# A nanobody against a bacterial DUF1249 domain-containing protein

The target is a bacterial DUF1249 domain-containing protein: MPHRFDISRIIALLKKNPLTSKVEILTLDEIERRGFYKLRCTLISSKYKLDIKYIKTENDFLYSYQLYANRDVARWDNEPHYPNLRNYPHHYHYKENVSASEFSGEPIEDIKKVFSLVSEIIDSI

The starting nanobody, numbered sequentially like the target: QVQLQESGGGLVQAGGSLRLSCAASGSTIRDYKVGWYRQAPGKQREFVAISNDEVSYYAGSVKGRFTISRDNAKNTVYLQMNSLEPEDTAVYYCNVRDDTDQYWGQGTQVTVSA

Here is the predicted structure of the unmutated complex.
Amino acid sequence: MPHRFDISRIIALLKKNPLTSKVEILTLDEIERRGFYKLRCTLISSKYKLDIKYIKTENDFLYSYQLYANRDVARWDNEPHYPNLRNYPHHYHYKENVSASEFSGEPIEDIKKVFSLVSEIIDSI
Amino acid sequence: QVQLQESGGGLVQAGGSLRLSCAASGSTIRDYKVGWYRQAPGKQREFVAISNDEVSYYAGSVKGRFTISRDNAKNTVYLQMNSLEPEDTAVYYCNVRDDTDQYWGQGTQVTVSA
């Protein structure tokens, strides 16, 4: 569970990032201590998009960062499917492989890591 | 309303350097993303560099050779271009944007000869 979740601050951070040409709010459903959020970042000079999903309940926080173009490229998420990886439940999907990721689950921190990694992936393709 | 005026283009030999400037007027550029794009004859306009004062990103073809910067006190954006190659020949455009508005300059020609 992140210490502080602020969707408006997250959206502002996404809009300020140089790689983002557009941020769309696909879903923003909040009621009391629960929330379901879907955002889409269109990236500059590319056909790449970054879809961001957060699911917040009283006891759980799930995130997904999905980089794609015509097909899926990379994804960072914390769904509890890989208990043998370091830093469980955080993990990373790339080129049909699943590996450990060093994400903390704090959106402001992790978004910075996502954009750093996205810039490297786009440069290599 | 932001108005942009590029300068500093010209003819240079391969291996040389140029510094492009983009003077902004009408409003401060402090809270905007700033960027440079280029268009070679017969090609689509392509991304070169973009920055928000904290983080900068570059096209792979110019990374390590070009540096974007800005001086908010002078309301000006710069592109330092080093180790120029003939393939860098293009019209270079300044771009200033936020989440609602986008502004372009008229462009400055850069020609790199062998």

All structures and binding outcomes here come from computational prediction, not from measurement.

## CDR1, CDR2 and the target loop around Pro18

The mutant K33Y/S51W/Y57S ranks far lower than the starting sequence, which is our working design, and has no reliable predicted pose. Before the change, the binder's Lys33 hydrogen-bonds to the backbone of target Lys15, Asn17 and Thr20, its Ser51 grazes target Pro18, and its Tyr57 rests on target Pro18, Leu19 and Ser119. A lysine amine suits a cluster of backbone carbonyls in a way tyrosine cannot copy, but any of these mutations could be responsible.

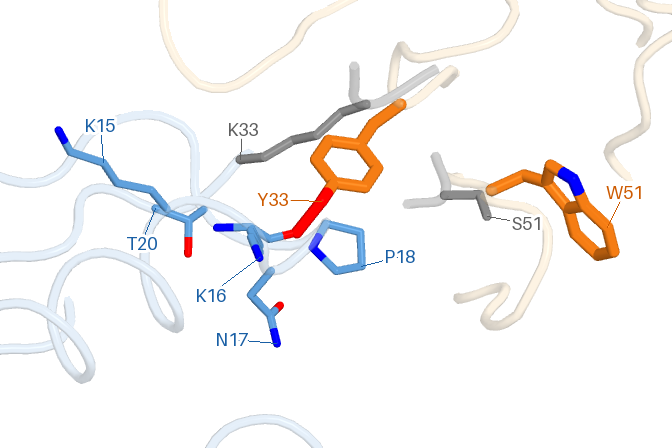
K33Y and S51W near target Lys15, Asn17, Pro18 and Thr20, with old side chains gray, new ones orange and target residues blue. Throughout, dashed lines are the polar contacts of just the one model drawn; the discussion ignores those that don't recur across predictions.

With Y57L alone, the modelled interaction gets much weaker, and the binder cannot be placed with confidence. Leucine is hydrophobic, but it is shorter than tyrosine and branched instead of flat. This suggests that covering target Pro18 and Leu19 takes more than a greasy side chain.

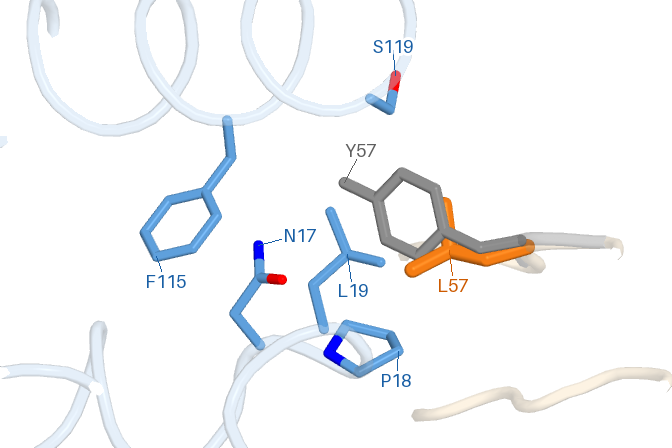
Y57L laid onto the earlier design's pose, with target Pro18, Leu19 and Ser119.

N52R/Y57L/Y58P is far inferior by the score, and its pose is uncertain. The binder gives up Asn52, which hydrogen-bonds to the backbone of target Lys16 and lies against Pro18, and Tyr58, which only skims target Asp123. Since Y57L is damaging by itself, we learn little about the other two mutations.

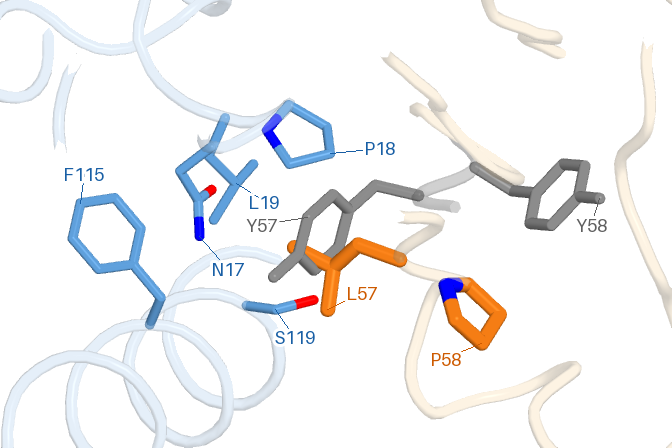
Y57L and Y58P, with target Pro18, Leu19 and Ser119.

Y57V is expected to reduce affinity sharply, again leaving no dependable pose. Valine is shorter still than leucine and probably cannot span the distance from the target's Pro18 to its helix at Ser119, as the tyrosine does.

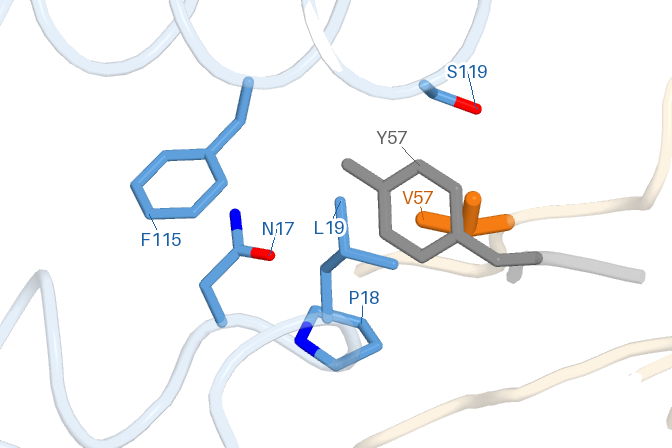
Y57V beside target Pro18, Leu19 and Ser119.

## The rim and center of the interface

A59K ranks higher and becomes the working design. The binder's Ala59 has no persistent contact, whereas Lys59 just reaches target Asp123, and binder Ile50 now also packs against target Leu19. A positive charge near an aspartate is plausibly helpful, but no salt bridge appears, so this faint contact explains the gain only in part.

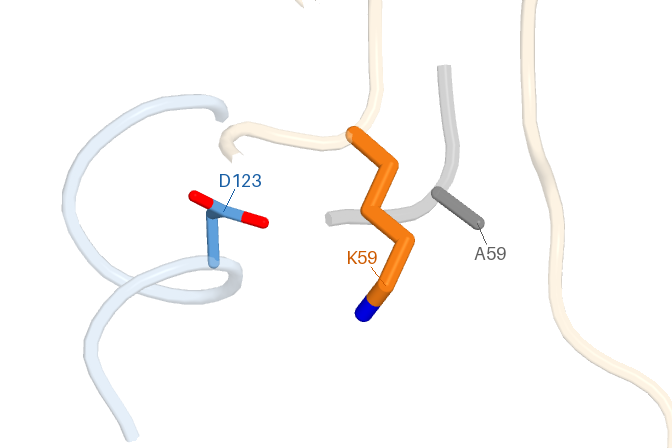
A59K beside target Asp123.

For K33R/N52Q/R97E, the predicted interaction is much weaker and no clear pose emerges. Arginine keeps the charge of binder Lys33, and glutamine keeps the amide of Asn52, yet both are longer and may miss the target backbone atoms that the originals bond to. The mutant also reverses the charge of binder Arg97, which lightly touches target Thr20, Ser21 and Ile44. These effects cannot be separated.

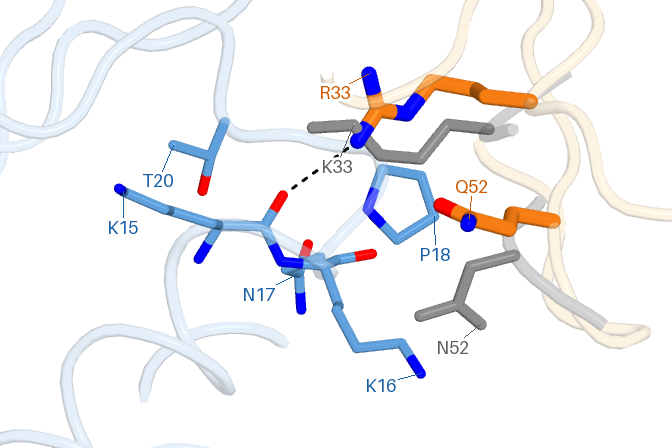
K33R and N52Q, with target Lys15, Lys16, Asn17, Pro18 and Thr20.

R30E leaves the ranking essentially unchanged and is not kept. Neither arginine nor glutamate at this CDR1 position makes a lasting contact with the target, which is probably why even a charge reversal matters so little.

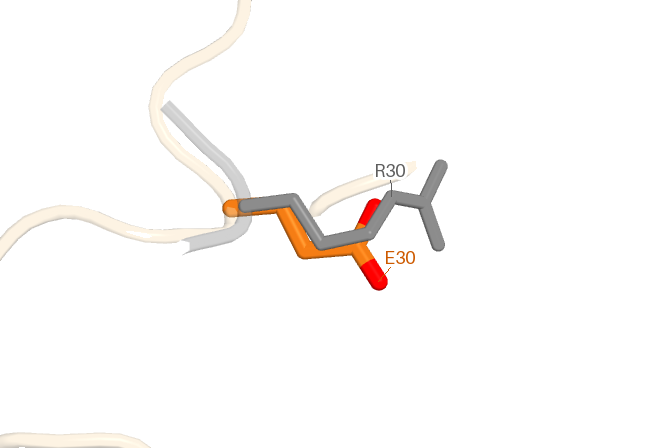
R30E, with no target residue close enough to be drawn.

The mutant I50L/N52R/Y57H falls far down the ranking, with no trustworthy pose. In the working design, binder Ile50 lies against target Pro18, Leu19 and Ile44, while binder Tyr57 now also hydrogen-bonds to target Asn17 and reaches Phe115. Histidine offers a smaller, more polar ring for that largely nonpolar patch. However, the backbone bond from binder Asn52 is at stake too, so this is no clean test of histidine.

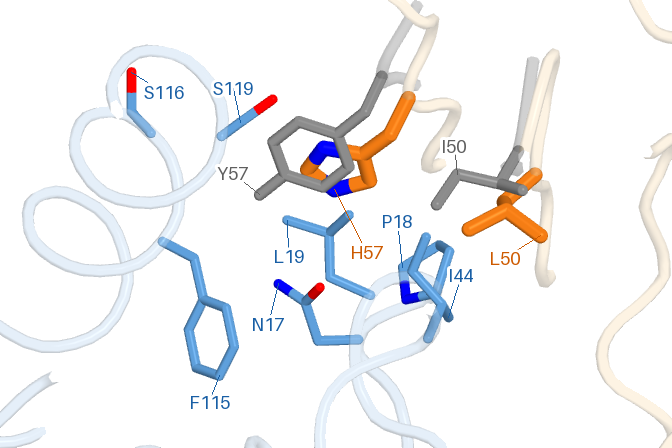
Y57H and I50L, with target Asn17, Pro18, Leu19, Ile44, Phe115 and Ser119.

## CDR3 and CDR2 around the target loop

R97Q is inferior by the score. The binder's Arg97 brushes target Thr20, Ser21 and Ile44, and the shorter, neutral glutamine keeps only a light touch on Ser21. Binder Asp99 regains a salt bridge to target Lys15, seen in the starting design, but that does not make up the difference. Reach or charge at position 97 may therefore matter despite the sparse contacts.

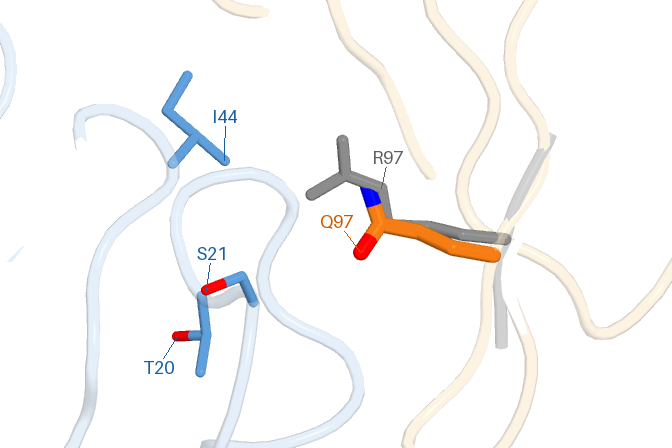
R97Q beside target Thr20, Ser21 and Ile44.

N52K/V55I/K59A is predicted to reduce affinity greatly. Binder Lys52 merely grazes target Lys16 and Pro18, and the backbone hydrogen bond made by asparagine is gone. Binder Ile55 sits on Pro18 just as valine does. Nearby, binder Lys33 shifts its packing from target Lys16 to Pro18, and Ile50 loses target Leu19. The missing hydrogen bond is a reasonable suspect, although K59A also undoes an earlier gain.

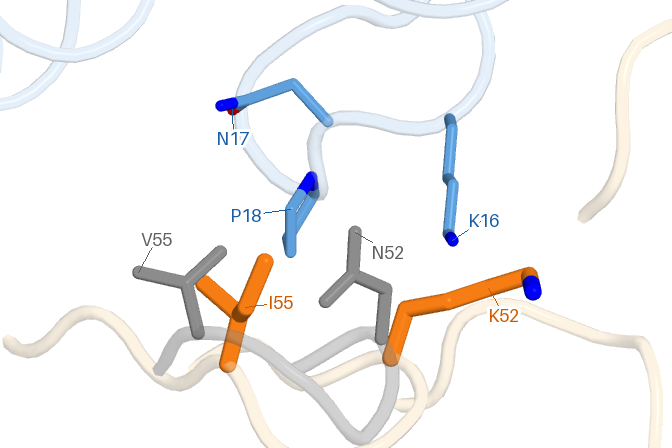
N52K and V55I, with target Lys16, Asn17 and Pro18.

K33Y/N52E/R97S ranks far below the working design and yields no convincing pose. The binder's Lys33 and Asn52 can both donate hydrogen bonds to the backbone of the target loop. Tyrosine has a very different shape from lysine, and charged glutamate cannot donate at all. Serine also shortens binder position 97, so no single cause stands out.

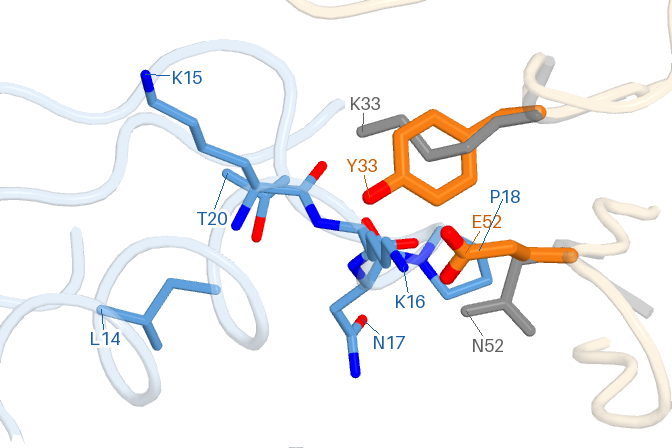
K33Y and N52E laid onto the earlier design's pose, with target Lys15, Lys16, Asn17, Pro18 and Thr20.

With Y57N, the modelled interaction weakens severely and the pose becomes unreliable. Asparagine can form hydrogen bonds, as the tyrosine does with target Asn17, but it has no broad face to lay over Pro18, Leu19 and Phe115. Polarity alone seems a poor substitute for the ring.

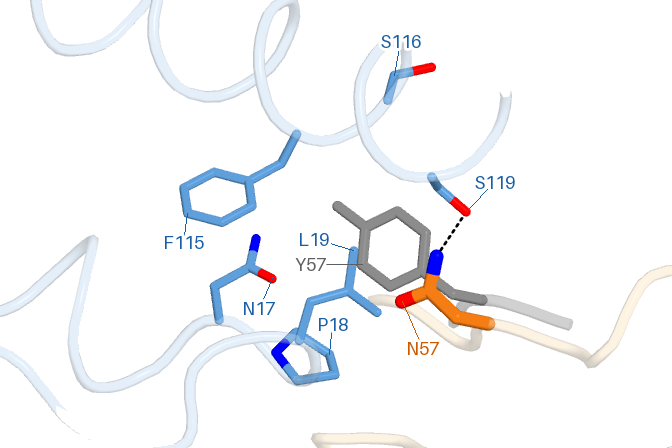
Y57N beside target Asn17, Pro18, Leu19, Phe115 and Ser119.

By the score, I50L/N52L/D99W is much inferior, and its placement on the target is unresolved. Leucine resembles the binder's Asn52 in size but has no side-chain donor for the backbone of target Lys16. The mutant also changes the branching of binder Ile50 and puts a bulky ring where Asp99 meets target Lys15. Any of these could contribute.

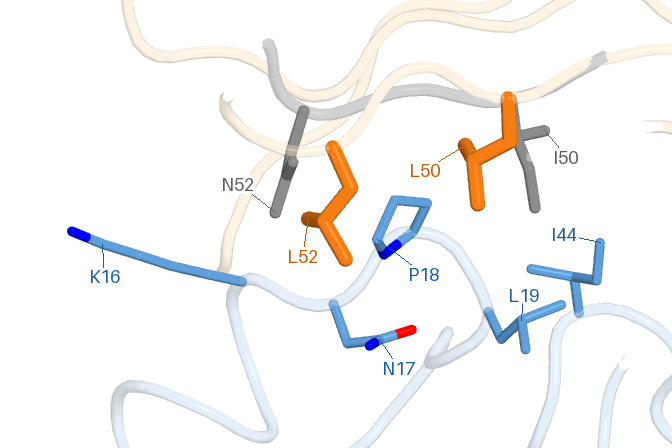
I50L and N52L laid onto the earlier design's pose, with target Lys16, Pro18, Leu19 and Ile44.

Y57D ranks much lower, also without a credible pose. Aspartate removes the ring and brings a charge toward target Pro18, Leu19 and Phe115, where shedding water would be costly. Because neutral replacements also fare badly, the lost ring is the simpler explanation.

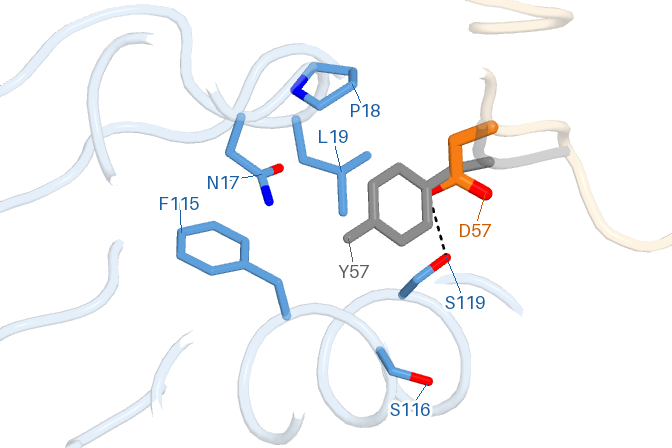
Y57D beside target Asn17, Pro18, Leu19, Phe115 and Ser119.

## CDR3 beside the target strand, and the CDR2 packing surface

R97Y is expected to enhance affinity, and it joins A59K in the working design. In place of arginine's glancing contacts, binder Tyr97 hydrogen-bonds to the backbone of target Pro18. Binder Asp99 gains a hydrogen bond to the backbone of target Val23, while Lys33 stops packing on target Lys16. The rigid ring probably holds its hydroxyl at a suitable distance from the proline's carbonyl. The gain also shows that position 97 does not need a positive charge.

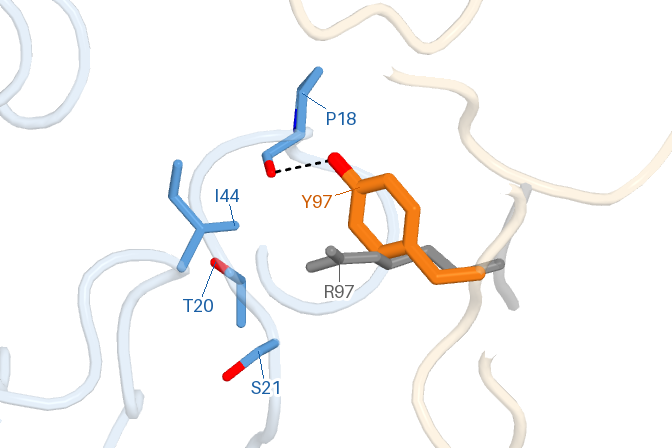
R97Y beside target Pro18, Thr20, Ser21 and Ile44.

D99Q makes no real difference to the predicted affinity, so the working design keeps Asp99. Glutamine preserves the packing on target Lys15 and the hydrogen bond to the Val23 backbone, and it adds contact with Lys22. An extra contact need not bring a benefit, and the negative charge appears dispensable here.

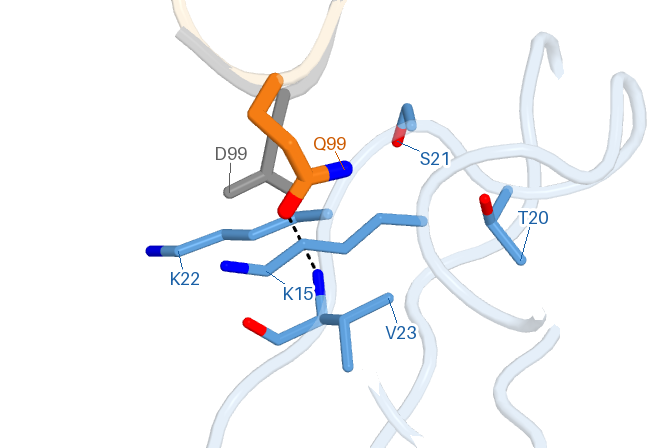
D99Q beside target Lys15, Lys22 and Val23.

Y97W makes the modelled interaction far weaker. Tryptophan packs against target Pro18 but loses the tyrosine's hydrogen bond to that residue's backbone. A well-placed donor seems to count for more than aromatic area, though the larger ring may also fit poorly.

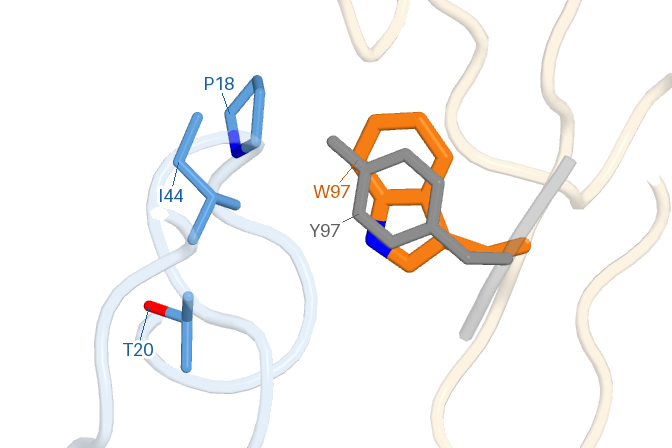
Y97W beside target Pro18, Thr20 and Ile44.

I50A/Y57F/D99Q is superior by the score and is carried forward. Binder Phe57 gives up the tyrosine's contacts with target Asn17, including the hydrogen bond, but covers Pro18, Leu19, Phe115 and Ser119. Binder Ala50 only skims target Pro18 and Ile44 and no longer meets Leu19. Gln99 again contacts target Lys15, Lys22 and Val23, and binder Lys33 recovers its packing on target Lys16.

Since D99Q alone is neutral, the gain probably involves I50A, Y57F or the combination. A smaller residue at binder position 50 might let the neighboring ring settle better, but no mutant isolates that effect.

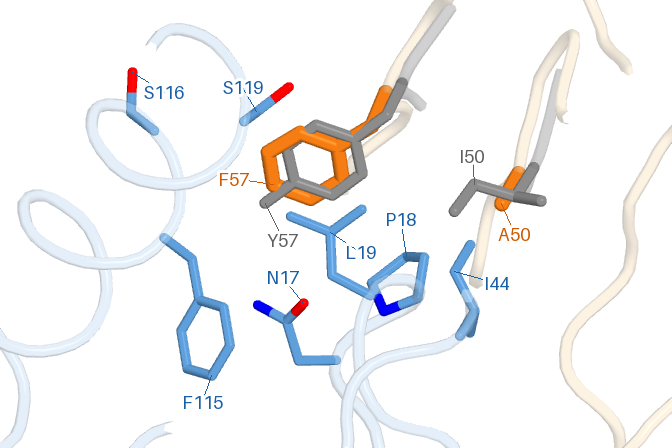
Y57F and I50A, with target Asn17, Pro18, Leu19, Ile44, Phe115 and Ser119.

## What this target wants from a binder

The best design overall carries I50A/Y57F/A59K/R97Y/D99Q. It ranks far higher than the start, and its interface is predicted with confidence.

Its sequence is: QVQLQESGGGLVQAGGSLRLSCAASGSTIRDYKVGWYRQAPGKQREFVAASNDEVSFYKGSVKGRFTISRDNAKNTVYLQMNSLEPEDTAVYYCNVYDQTDQYWGQGTQVTVSA

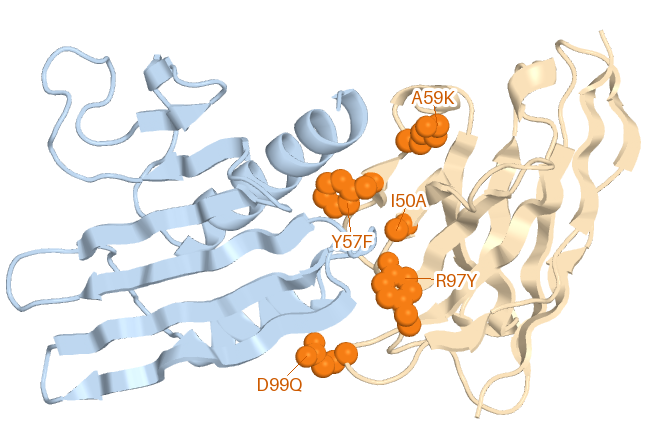
The whole final complex, with the target pale blue, the binder pale orange and the side chains that differ from the start as orange spheres.

The predictions favor a binder that surrounds the target's Pro18 and hydrogen-bonds to the backbone from Lys15 to Thr20. Binder Lys33 bonds to the backbone of Lys15, Asn17 and Thr20, Asn52 to that of Lys16, and Tyr97 to that of Pro18. The evidence is most direct for Tyr97, which outranks arginine, glutamine and tryptophan. Lys33 and Asn52 look worth keeping, though they are only ever replaced alongside other residues.

For packing, the predictions favor phenylalanine or tyrosine at binder position 57, lying across target Pro18, Leu19, Phe115 and Ser119. The ring appears to matter more than the hydroxyl. Binder Val55 adds contact with Pro18, Phe47 and Tyr97 meet target Ile44, and position 50 can be as small as alanine in the final combination.

At the edges, lysine is preferred to alanine at binder position 59, next to Gly60, whose backbone hydrogen-bonds to target Asp123. Binder position 99 accepts aspartate or glutamine against target Lys15 and Val23, and position 30 tolerates either charge. The changes to avoid, by these predictions, are aliphatic or small polar residues at 57, glutamine or tryptophan at 97, and combinations that disturb the backbone hydrogen bonds made by Lys33 and Asn52.